Antibody variants against ribosomal protein bL9

The antibody Fv covered a mostly helical surface of large ribosomal subunit protein bL9 from Nitrosococcus oceani. The patch included a short loop and one strand residue, and it mixed small nonpolar side chains with acidic and basic ones. All structures and binding outcomes here were computed, and none was measured.

Target: MEVILLEQVVNLGKLGDKVAVKSGYARNYLIPQGRAVSATKENEAHFESRKAELEKAAGDKVAVAERCKQALADLGSVTIPAKAGTEGKLFGSVGAADIAEALTKAGVEIGKKEVRLPEGALRQVGEYELVIHLHPTVEAPIKVVVTGEEE

Starting antibody: VH: QVQLVQSGAEVKKPGASVKVSCKASGYNFDVLLIHWVRQAPGQGLEWMGRIILFNGNTKYAPRLQDRVTMTRDTSTSTVYMELSSLRSEDTAVYYCARGVIGVYLGHGSLDYWGQGTTVTVSS VL: DVVMTQSPLSLPVTLGQPASISCKSSQSLLDDDGDSLLNWFQQRPGQSPRRLIYKASKRDSGVPDRFSGSGSGTDFTLKISRVEAEDVGVYYCMQSLQEPYTFGQGTRLEIK

The predicted pose of the binder on its target:
């Protein structure tokens, strides 16, 4: 049975490859999981239109991530005021959501899942060199400055 | 600060086209998404589509996708919305509004709006 | 398309009194971060719309704190704690979770 791969499948082929496989493997694994379609004339034509769409969408995501990385570099840093006490210890913390909101207000829309805090939320005033995970192949540094706020 | 300044009012006949401009200033032009929203007299708001300015990619409302075209000119920091095959029900105020690029394409916020452009379609 | 339903459509209010506007969506507006992508706009007579609230409850810069948004998922409320004369206009909710973005019908707020 011939199928067209909709993604890379280890030990089988790449996106767009037409491969011959056992019918049970295609019908019970590849096709139900959306990893391939049968190699009919109609599916080949649909794949060519969808292939262009899939490649364009993937390229667009990387291009946006690279532009966001440049925008973060141009920004340089973001300042987050937080209530602090003795020796700069925060009464609360500054988490990924707070950092994402500050960056979004500064003009680069970032979700909290993109903010990497390997040691958890920030609990002290100070300067932090953080990494924003924009895409599997795109990471951007950003300086976060937590300042004391007496309110 | 971001400013969005739109072109002046237009009077058109049915079957014609209109092209409304929106000039952005006070921000890096190519990090923007520009949305277009229209409002018929006495009616609510209708989202028409948006354009990503750094690469020109567009998304249109399905109701309008056959008649609307959005373009940009990075050298003049200007976005254009063209609506063709005009009908009397296309009489409206047309607004541009901004979003910013982000990891999730299409997360528009419409936080700053142009002043609006009145388009009148009359026979 | 996500249908947005506002109530009331007309809201006469006495100066200094509270006002409350409801917005309901035909499906959940929660994104992957757990934020509800629901926005509130004010349109004063003869003016462009102005965003007041984003992510259901976050006020834009320069919006008076008498405006507050609440709700999650499908049910949302805009509250004005004390209505002032400058608050006259039409208020719209809008979902920005998926394109096409869609607005509620609008709520006309008037001083009675």
């Amino acid at each position: 049975m011939e199928v067209i791969l909709l993604e890379q499948v280890v030990n089988l082929g790449k996106l767009g490859d037409k491969v011959a496989v056992k019918s049970g493997y295609a019908r019970n694994y590849l096709i139900p999981q959306g990893r391939a379609v049968s190699a009919t004339k109609e599916n080949e034509a649909h794949f060519e239109s969808r292939k262009a769409e899939l490649e364009k969408a993937a390229g667009d995501k990387v291009a946006v991530a690279e532009r966001c990385k440049q925008a973060l570099a141009d920004l340089g840093s973001v300042t987050i005021p937080a209530k602090a006490g003795t020796e700069g210890k925060l009464f609360g913390s500054v988490g990924a959501a707070d950092i994402a909101e500050a960056l979004t207000k500064a003009g680069v829309e970032i979700g909290k899942k993109e903010v990497r805090l390997p040691e958890g939320a920030l609990r002290q005033v100070g300067e932090y060199e953080l990494v924003i995970h924009l895409h599997p192949t795109v990471e951007a540094p950003i300086k976060v400055v937590v300042t004391g706020e007496e309110e | 600060q971001v400013q969005l300044v739109q072109s002046g009012a237009e009077v058109k006949k049915p079957g014609a086209s209109v092209k409304v401009s929106c000039k952005a200033s006070g921000y890096n032009f190519d990090v923007l998404l520009i949305h277009w929203v229209r409002q018929a007299p006495g009616q609510g708001l209708e989202w028409m589509g948006r354009i990503i300015l750094f690469n020109g990619n567009t998304k249109y409302a399905p109701r309008l996708q056959d008649r609307v075209t959005m373009t940009r000119d990075t050298s003049t920091s200007t976005v254009y919305m063209e609506l063709s095959s005009l009908r009397s029900e296309d009489t409206a105020v047309y607004y541009c509004a901004r979003g910013v690029i982000g990891v999730y394409l299409g997360h528009g916020s419409l936080d700053y709006w142009g002043q609006g452009t009145t388009v009148t379609v009359s026979s | 398309d996500v249908v947005m339903t506002q109530s009331p459509l007309s809201l006469p209010v006495t100066l200094g009194q509270p006002a409350s506007i409801s917005c309901k969506s035909s499906q959940s507006l929660l994104d992957d971060d757990g934020d509800s992508l629901l926005n509130w706009f004010q349109q004063r007579p003869g003016q462009s719309p102005r965003r007041l609230i984003y992510k259901a409850s976050k006020r834009d810069s320069g919006v008076p704190d008498r405006f507050s948004g609440s709700g999650s998922g499908t049910d949302f409320t805009l509250k004005i704690s004390r209505v002032e004369a400058e608050d006259v206009g039409v208020y719209y909710c809008m979902q920005s979770l998926q394109e096409p973005y869609t607005f509620g019908q609008g709520t006309r707020l008037e001083i009675k």

Numbering runs sequentially along each chain. Antibody residues are marked VH or VL, and unmarked residues belong to the target. Each candidate was built from and compared with the parent, the best design up to that point.

1. With VH Y27Q/G102H in place, the antibody was predicted to underperform the parent. VH Tyr27 had made no steady contact, while VH Gly102 in CDR-H3 had grazed Val64, Cys68 and Glu109. Histidine may have crowded that space, but the candidate could not be placed reliably, and neither substitution was tested alone.

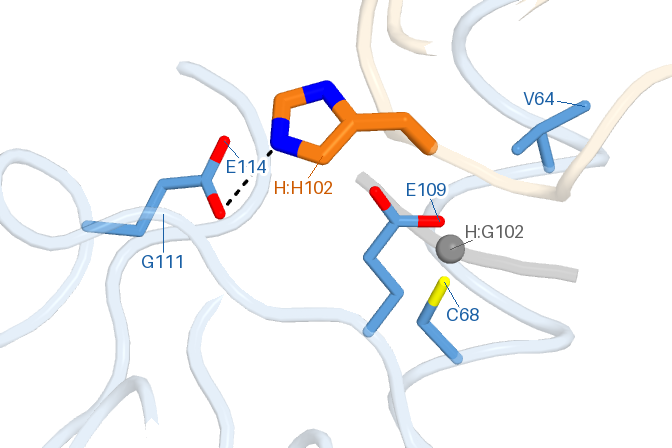
VH G102H near Val64, Cys68 and Glu109, with the old side chain gray, the new one orange and target residues blue. In every panel, a dashed line is a polar contact in that particular model; the description keeps to bonds found in a majority of the models.

2. The VH V31R/N57W and VL K58P changes hurt predicted binding. In the parent, VH Val31 had brushed Arg67 and Ala71, VH Asn57 had hydrogen-bonded to Asp60, and VL Lys58 had lacked a steady partner. Repulsion between the new arginine and Arg67 was plausible, but no dependable complex emerged to support that reading.

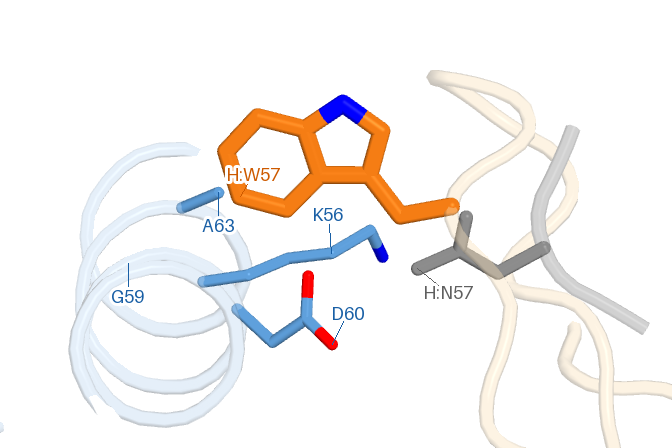
VH N57W near Lys56, Asp60 and Ala63.

3. Against the parent, VH F54W was computed to be worse. VH Phe54 in CDR-H2 had rested on Ala63 and Val64, and afterwards the binding geometry was uncertain. This small nonpolar patch may have accommodated a phenyl ring more easily than the larger indole.

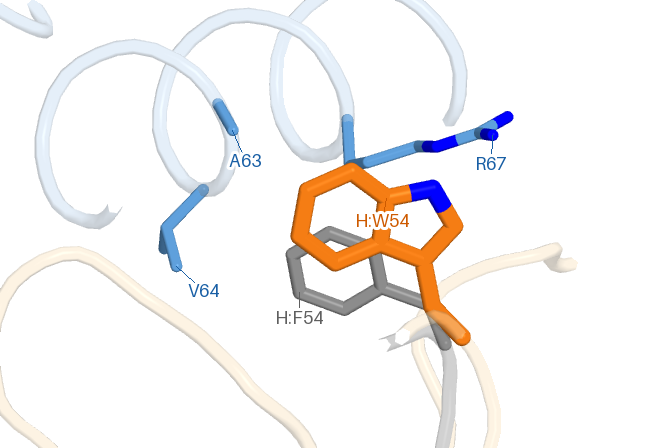
VH F54W near Ala63, Val64 and Arg67.

4. For VH Y104W, the predicted verdict was a less stable complex. VH Tyr104 had only skimmed Glu114, and the candidate had no trustworthy placement, so the contacts left this loss unexplained.

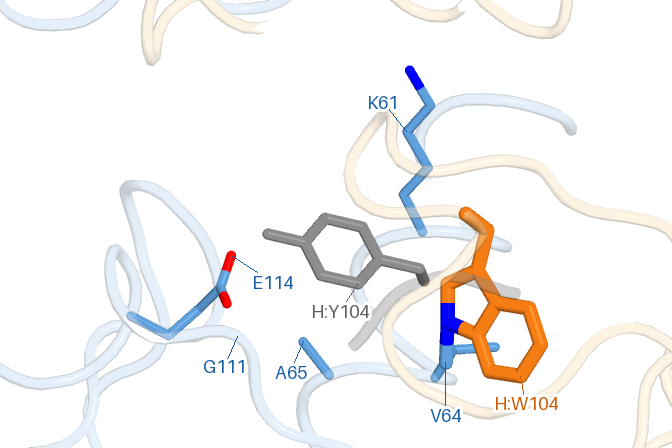
VH Y104W near Lys61, Val64 and Glu114.

5. VH I101L was modelled as a better binder and became the parent. Leucine kept isoleucine's packing on Arg67 and Cys68 and its backbone-to-backbone hydrogen bond with Glu109, while also reaching Val64. The two side chains are isomers, so the gain probably came from shape, with leucine's more distant branch fitting the helix better.

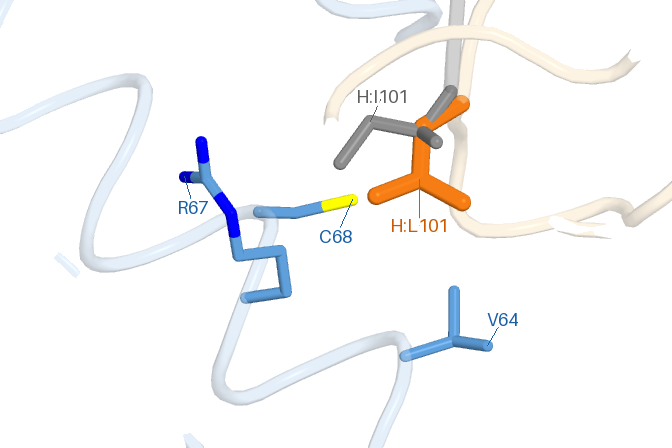
VH I101L near Val64, Arg67 and Cys68.

6. With VH I52W and VL K58Y, the antibody was predicted to fall far below the parent. VH Ile52 had lightly touched Val64, as VL Lys58 had Glu101. The aromatic replacements left no convincing binding arrangement. Excess bulk was a possible cause, though neither substitution could be singled out.

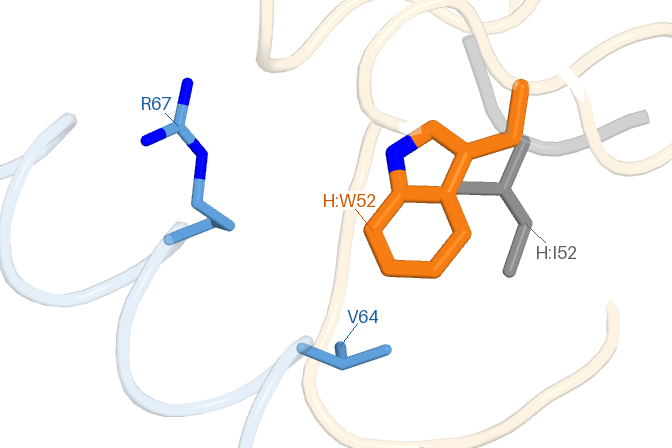
VH I52W near Val64 and Arg67.

7. The VH V100L change helped predicted binding and was carried forward. Valine had packed against Gly107, and the longer leucine reached Thr104 too, plausibly burying more surface. Elsewhere, VH Tyr104 lost a hydrogen bond to Glu114, while VL Asp33 no longer sat near that same acid, which may have eased repulsion.

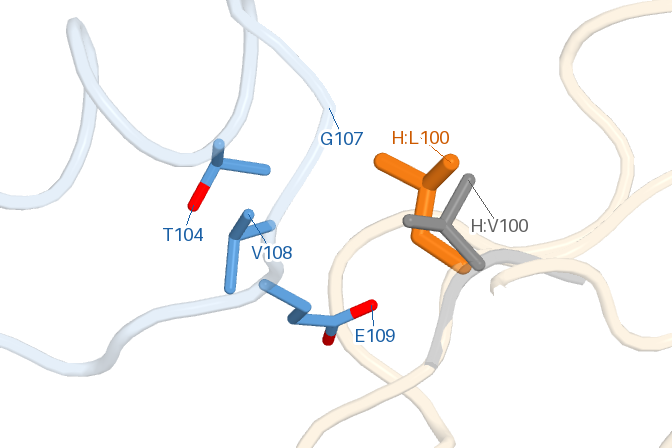
VH V100L near Thr104 and Gly107.

8. Compared with the parent, VH G102R/V103K was computed to be far worse. VH Arg102 formed a salt bridge with Glu109, which glycine had merely grazed. However, VH Lys103 only brushed Glu114, where valine had packed against both Glu114 and Leu134. VH Leu101 also lost its packing on Arg67 and Cys68 and its backbone bond to Glu109. These losses apparently outweighed the salt bridge and new packing by VH Val31 on Ala71 and VL Lys58 on Glu101.

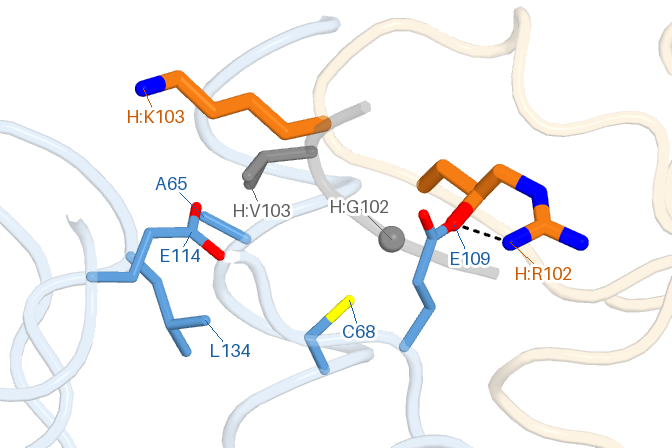
VH G102R/V103K near Cys68, Glu109, Glu114 and Leu134.

9. VH V31Y/L100P/Y104S was predicted to stabilize binding, and all three substitutions entered the parent. Where valine had made only glancing contact, VH Tyr31 in CDR-H1 lay along Arg67, Ala71 and Asp74 and hydrogen-bonded to Asp74. VH Pro100 kept Gly107 but traded Thr104 for Glu109. VH Ser104 gave up tyrosine's packing on Glu114 and just touched Glu109, while VL Asp32 gained packing on Lys113. The new tyrosine looked useful, but this comparison could not divide the credit.

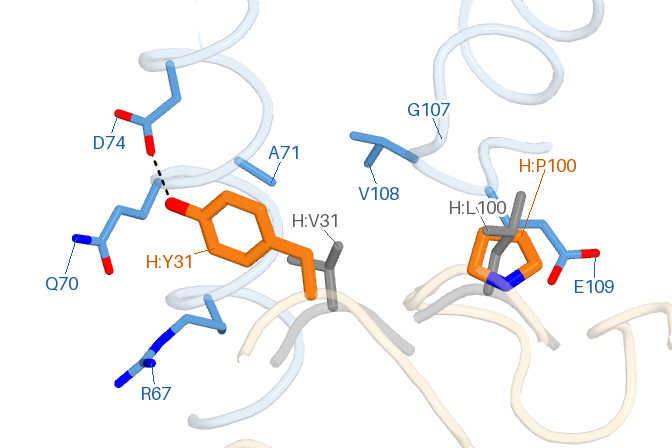
VH V31Y/L100P near Arg67, Ala71, Asp74, Gly107 and Glu109.

10. VH H107R was modelled as roughly neutral, and the parent stayed. Both side chains packed against Glu109. Arginine added a hydrogen bond to it through the backbone but formed no salt bridge, despite their opposite charges.

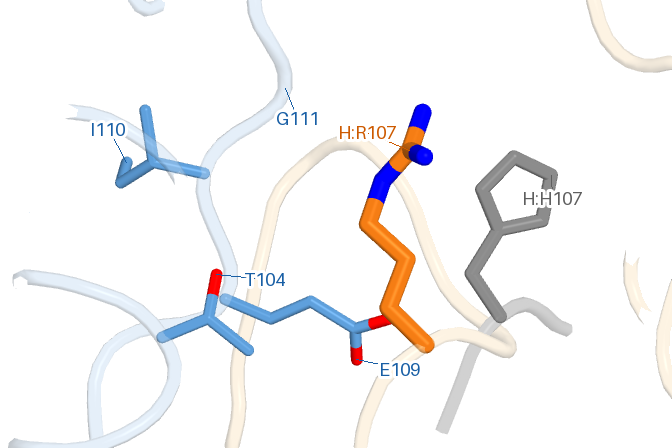
VH H107R near Thr104 and Glu109, with the parent overlaid on the new pose.

11. With VH N57Y in place, the antibody underperformed the parent in the prediction. Tyrosine preserved asparagine's hydrogen bond to Asp60 and added packing there, so the contacts did not account for the decline.

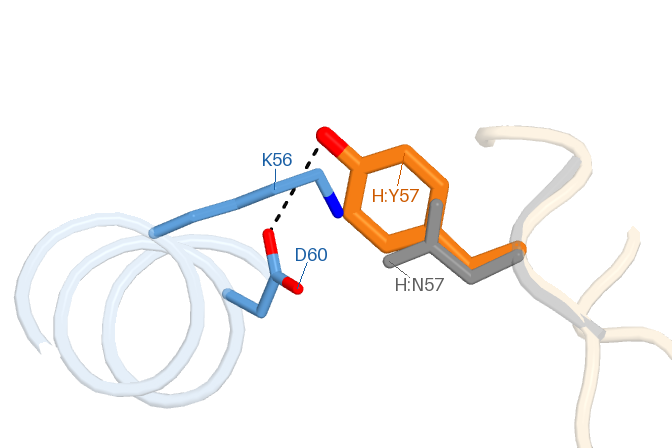
VH N57Y near Lys56 and Asp60.

12. The VL D33K change hurt predicted binding. This CDR-L1 aspartate had nestled against Gly111, Lys112 and Lys113, hydrogen-bonding to the backbone of both lysines. Its replacement contacted Lys113 and formed a salt bridge with Glu114, but the antibody shifted. VH Arg50 gained a salt bridge with Asp60 while approaching the like-charged Lys56. VH Asp30 lost its salt bridge with Arg67, VH Tyr31 traded packing on Arg67 for a backbone hydrogen bond, and VH Phe54 left Ala63. The charge reversal seemed to cost more across the interface than it gained locally.

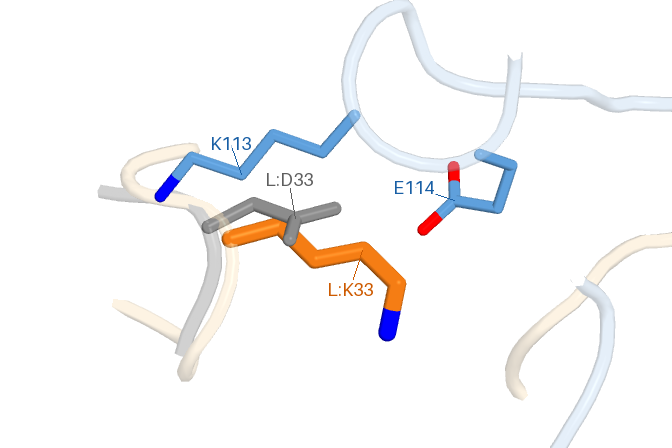
VL D33K near Lys113 and Glu114, with the parent overlaid on the new pose.

13. Relative to the parent, VH Y31A was computed to be worse. Alanine scarcely reached Arg67, losing the ring's packing along the helix and the hydrogen bond to Asp74. This single substitution supported a contribution from the tyrosine introduced in candidate 9.

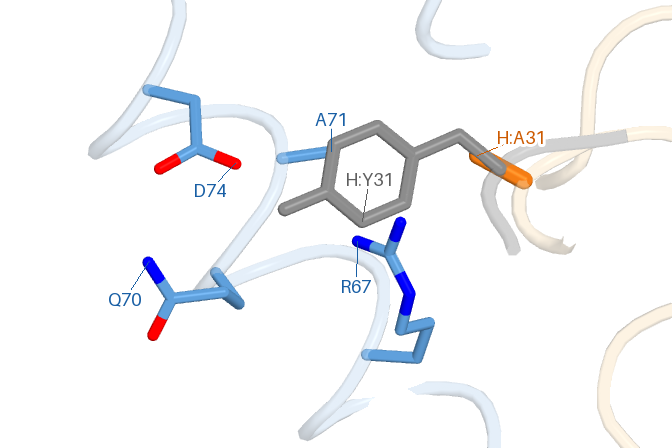
VH Y31A near Arg67, Ala71 and Asp74.

14. For VH G102Y, the predicted verdict was strongly destabilizing. Glycine had sat just within reach of Val64, Cys68 and Glu109, and tyrosine left no reliable complex. The likely reading was that the parent's arrangement had little room for a large side chain here.

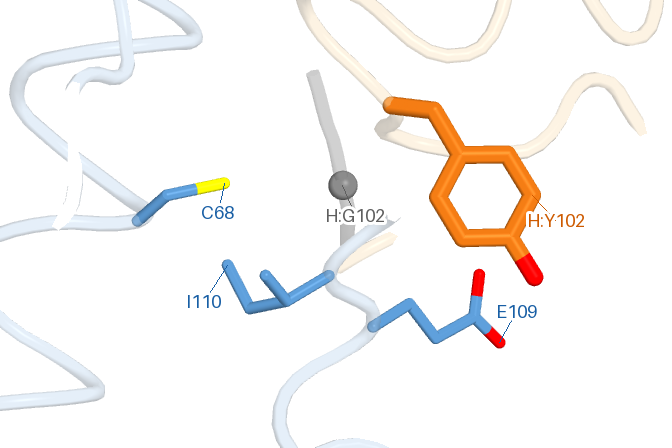
VH G102Y near Cys68, Glu109 and Ile110.

15. VH P100L/H107R was modelled as a better binder and became the parent. VH Leu100 regained Thor104 and kept Gly107, giving up proline's contact with Glu109. VH Arg107 packed against Glu109 as histidine had. Because arginine alone had been neutral in candidate 10, leucine probably supplied the gain, although the two may have cooperated.

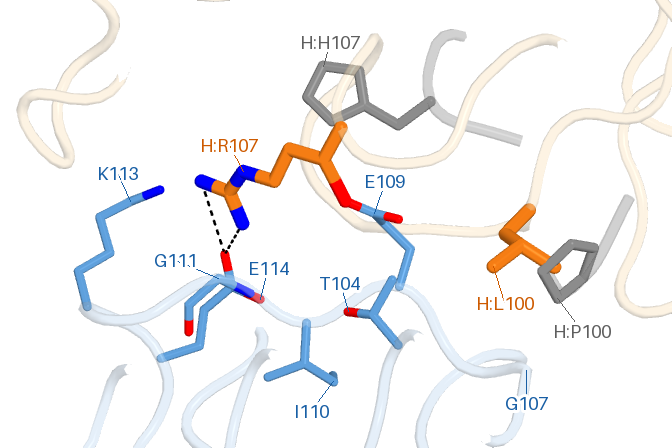
VH P100L/H107R near Thr104, Gly107 and Glu109.

16. With VH V103Y in place, the antibody was expected to bind less well than the parent. Tyrosine kept valine's contacts with Glu114 and Leu134 but exchanged Ala65 for His135. Compact valine presumably fitted better between the helix and Leu134.

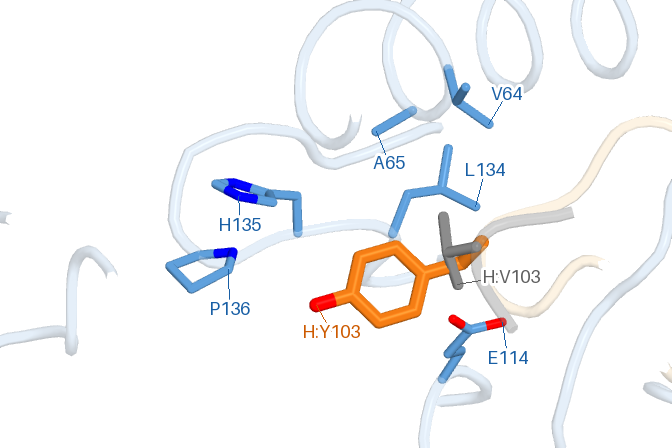
VH V103Y near Ala65, Glu114, Leu134 and His135.

17. The VH D30Y/G102Y change weakened predicted binding. VH Tyr30 only brushed Arg67, forfeiting aspartate's salt bridge. Unlike glycine, VH Tyr102 packed along Glu109, Ile110, Gly111 and Glu114 and hydrogen-bonded to Glu114. VL Lys58 gained packing on Glu101, but VH Leu100 lost Thor104 and VH Leu101 lost its backbone bond to Glu109. Either the missing salt bridge or a disturbed CDR-H3 could have been responsible.

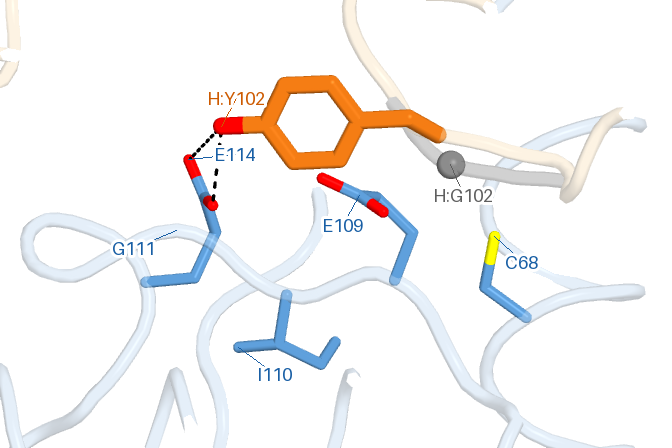
VH G102Y near Glu109, Ile110, Gly111 and Glu114.

Candidate 15 was the best overall, with a confidently modelled interface and far better predicted binding than the start. It carried VH V31Y/V100L/I101L/Y104S/H107R and an unchanged VL.

Final antibody: VH: QVQLVQSGAEVKKPGASVKVSCKASGYNFDYLLIHWVRQAPGQGLEWMGRIILFNGNTKYAPRLQDRVTMTRDTSTSTVYMELSSLRSEDTAVYYCARGLLGVSLGRGSLDYWGQGTTVTVSS VL: DVVMTQSPLSLPVTLGQPASISCKSSQSLLDDDGDSLLNWFQQRPGQSPRRLIYKASKRDSGVPDRFSGSGSGTDFTLKISRVEAEDVGVYYCMQSLQEPYTFGQGTRLEIK

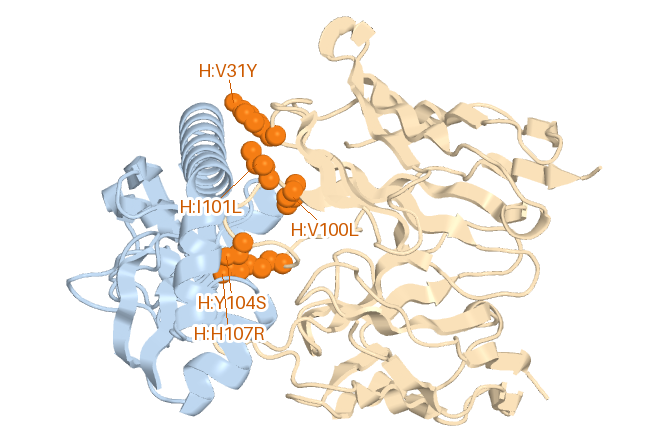
The whole final complex, with the target pale blue, the antibody pale orange and side chains that differ from the start as orange spheres.

The predictions favored an aliphatic CDR-H3 at the center of this interface. VH Leu100 covered Thor104 and Gly107, VH Leu101 covered Val64, Arg67 and Cys68 while bonding to the Glu109 backbone, and VH Val103 fitted against Ala65, Glu114 and Leu134. Every candidate that replaced VH Gly102 fared worse, whereas VH position 107 accepted histidine or arginine.

Around that center, the predictions favored aromatic rings on the helix, with VH Phe54 over Ala63 and Val64 and VH Tyr31 reaching Asp74. Short polar side chains completed the fit: VH Asp30 at Arg67, VH Asn57 at Asp60, and VL Asp33 at the backbone of Lys112 and Lys113. The final model also paired VH Tyr27 with Gly107 and VL Tyr54 with Glu101, though neither was tested alone. The predictions argued against larger rings at VH positions 54, 57, 103 and 104, and against new salt bridges gained at the expense of existing packing and backbone hydrogen bonds.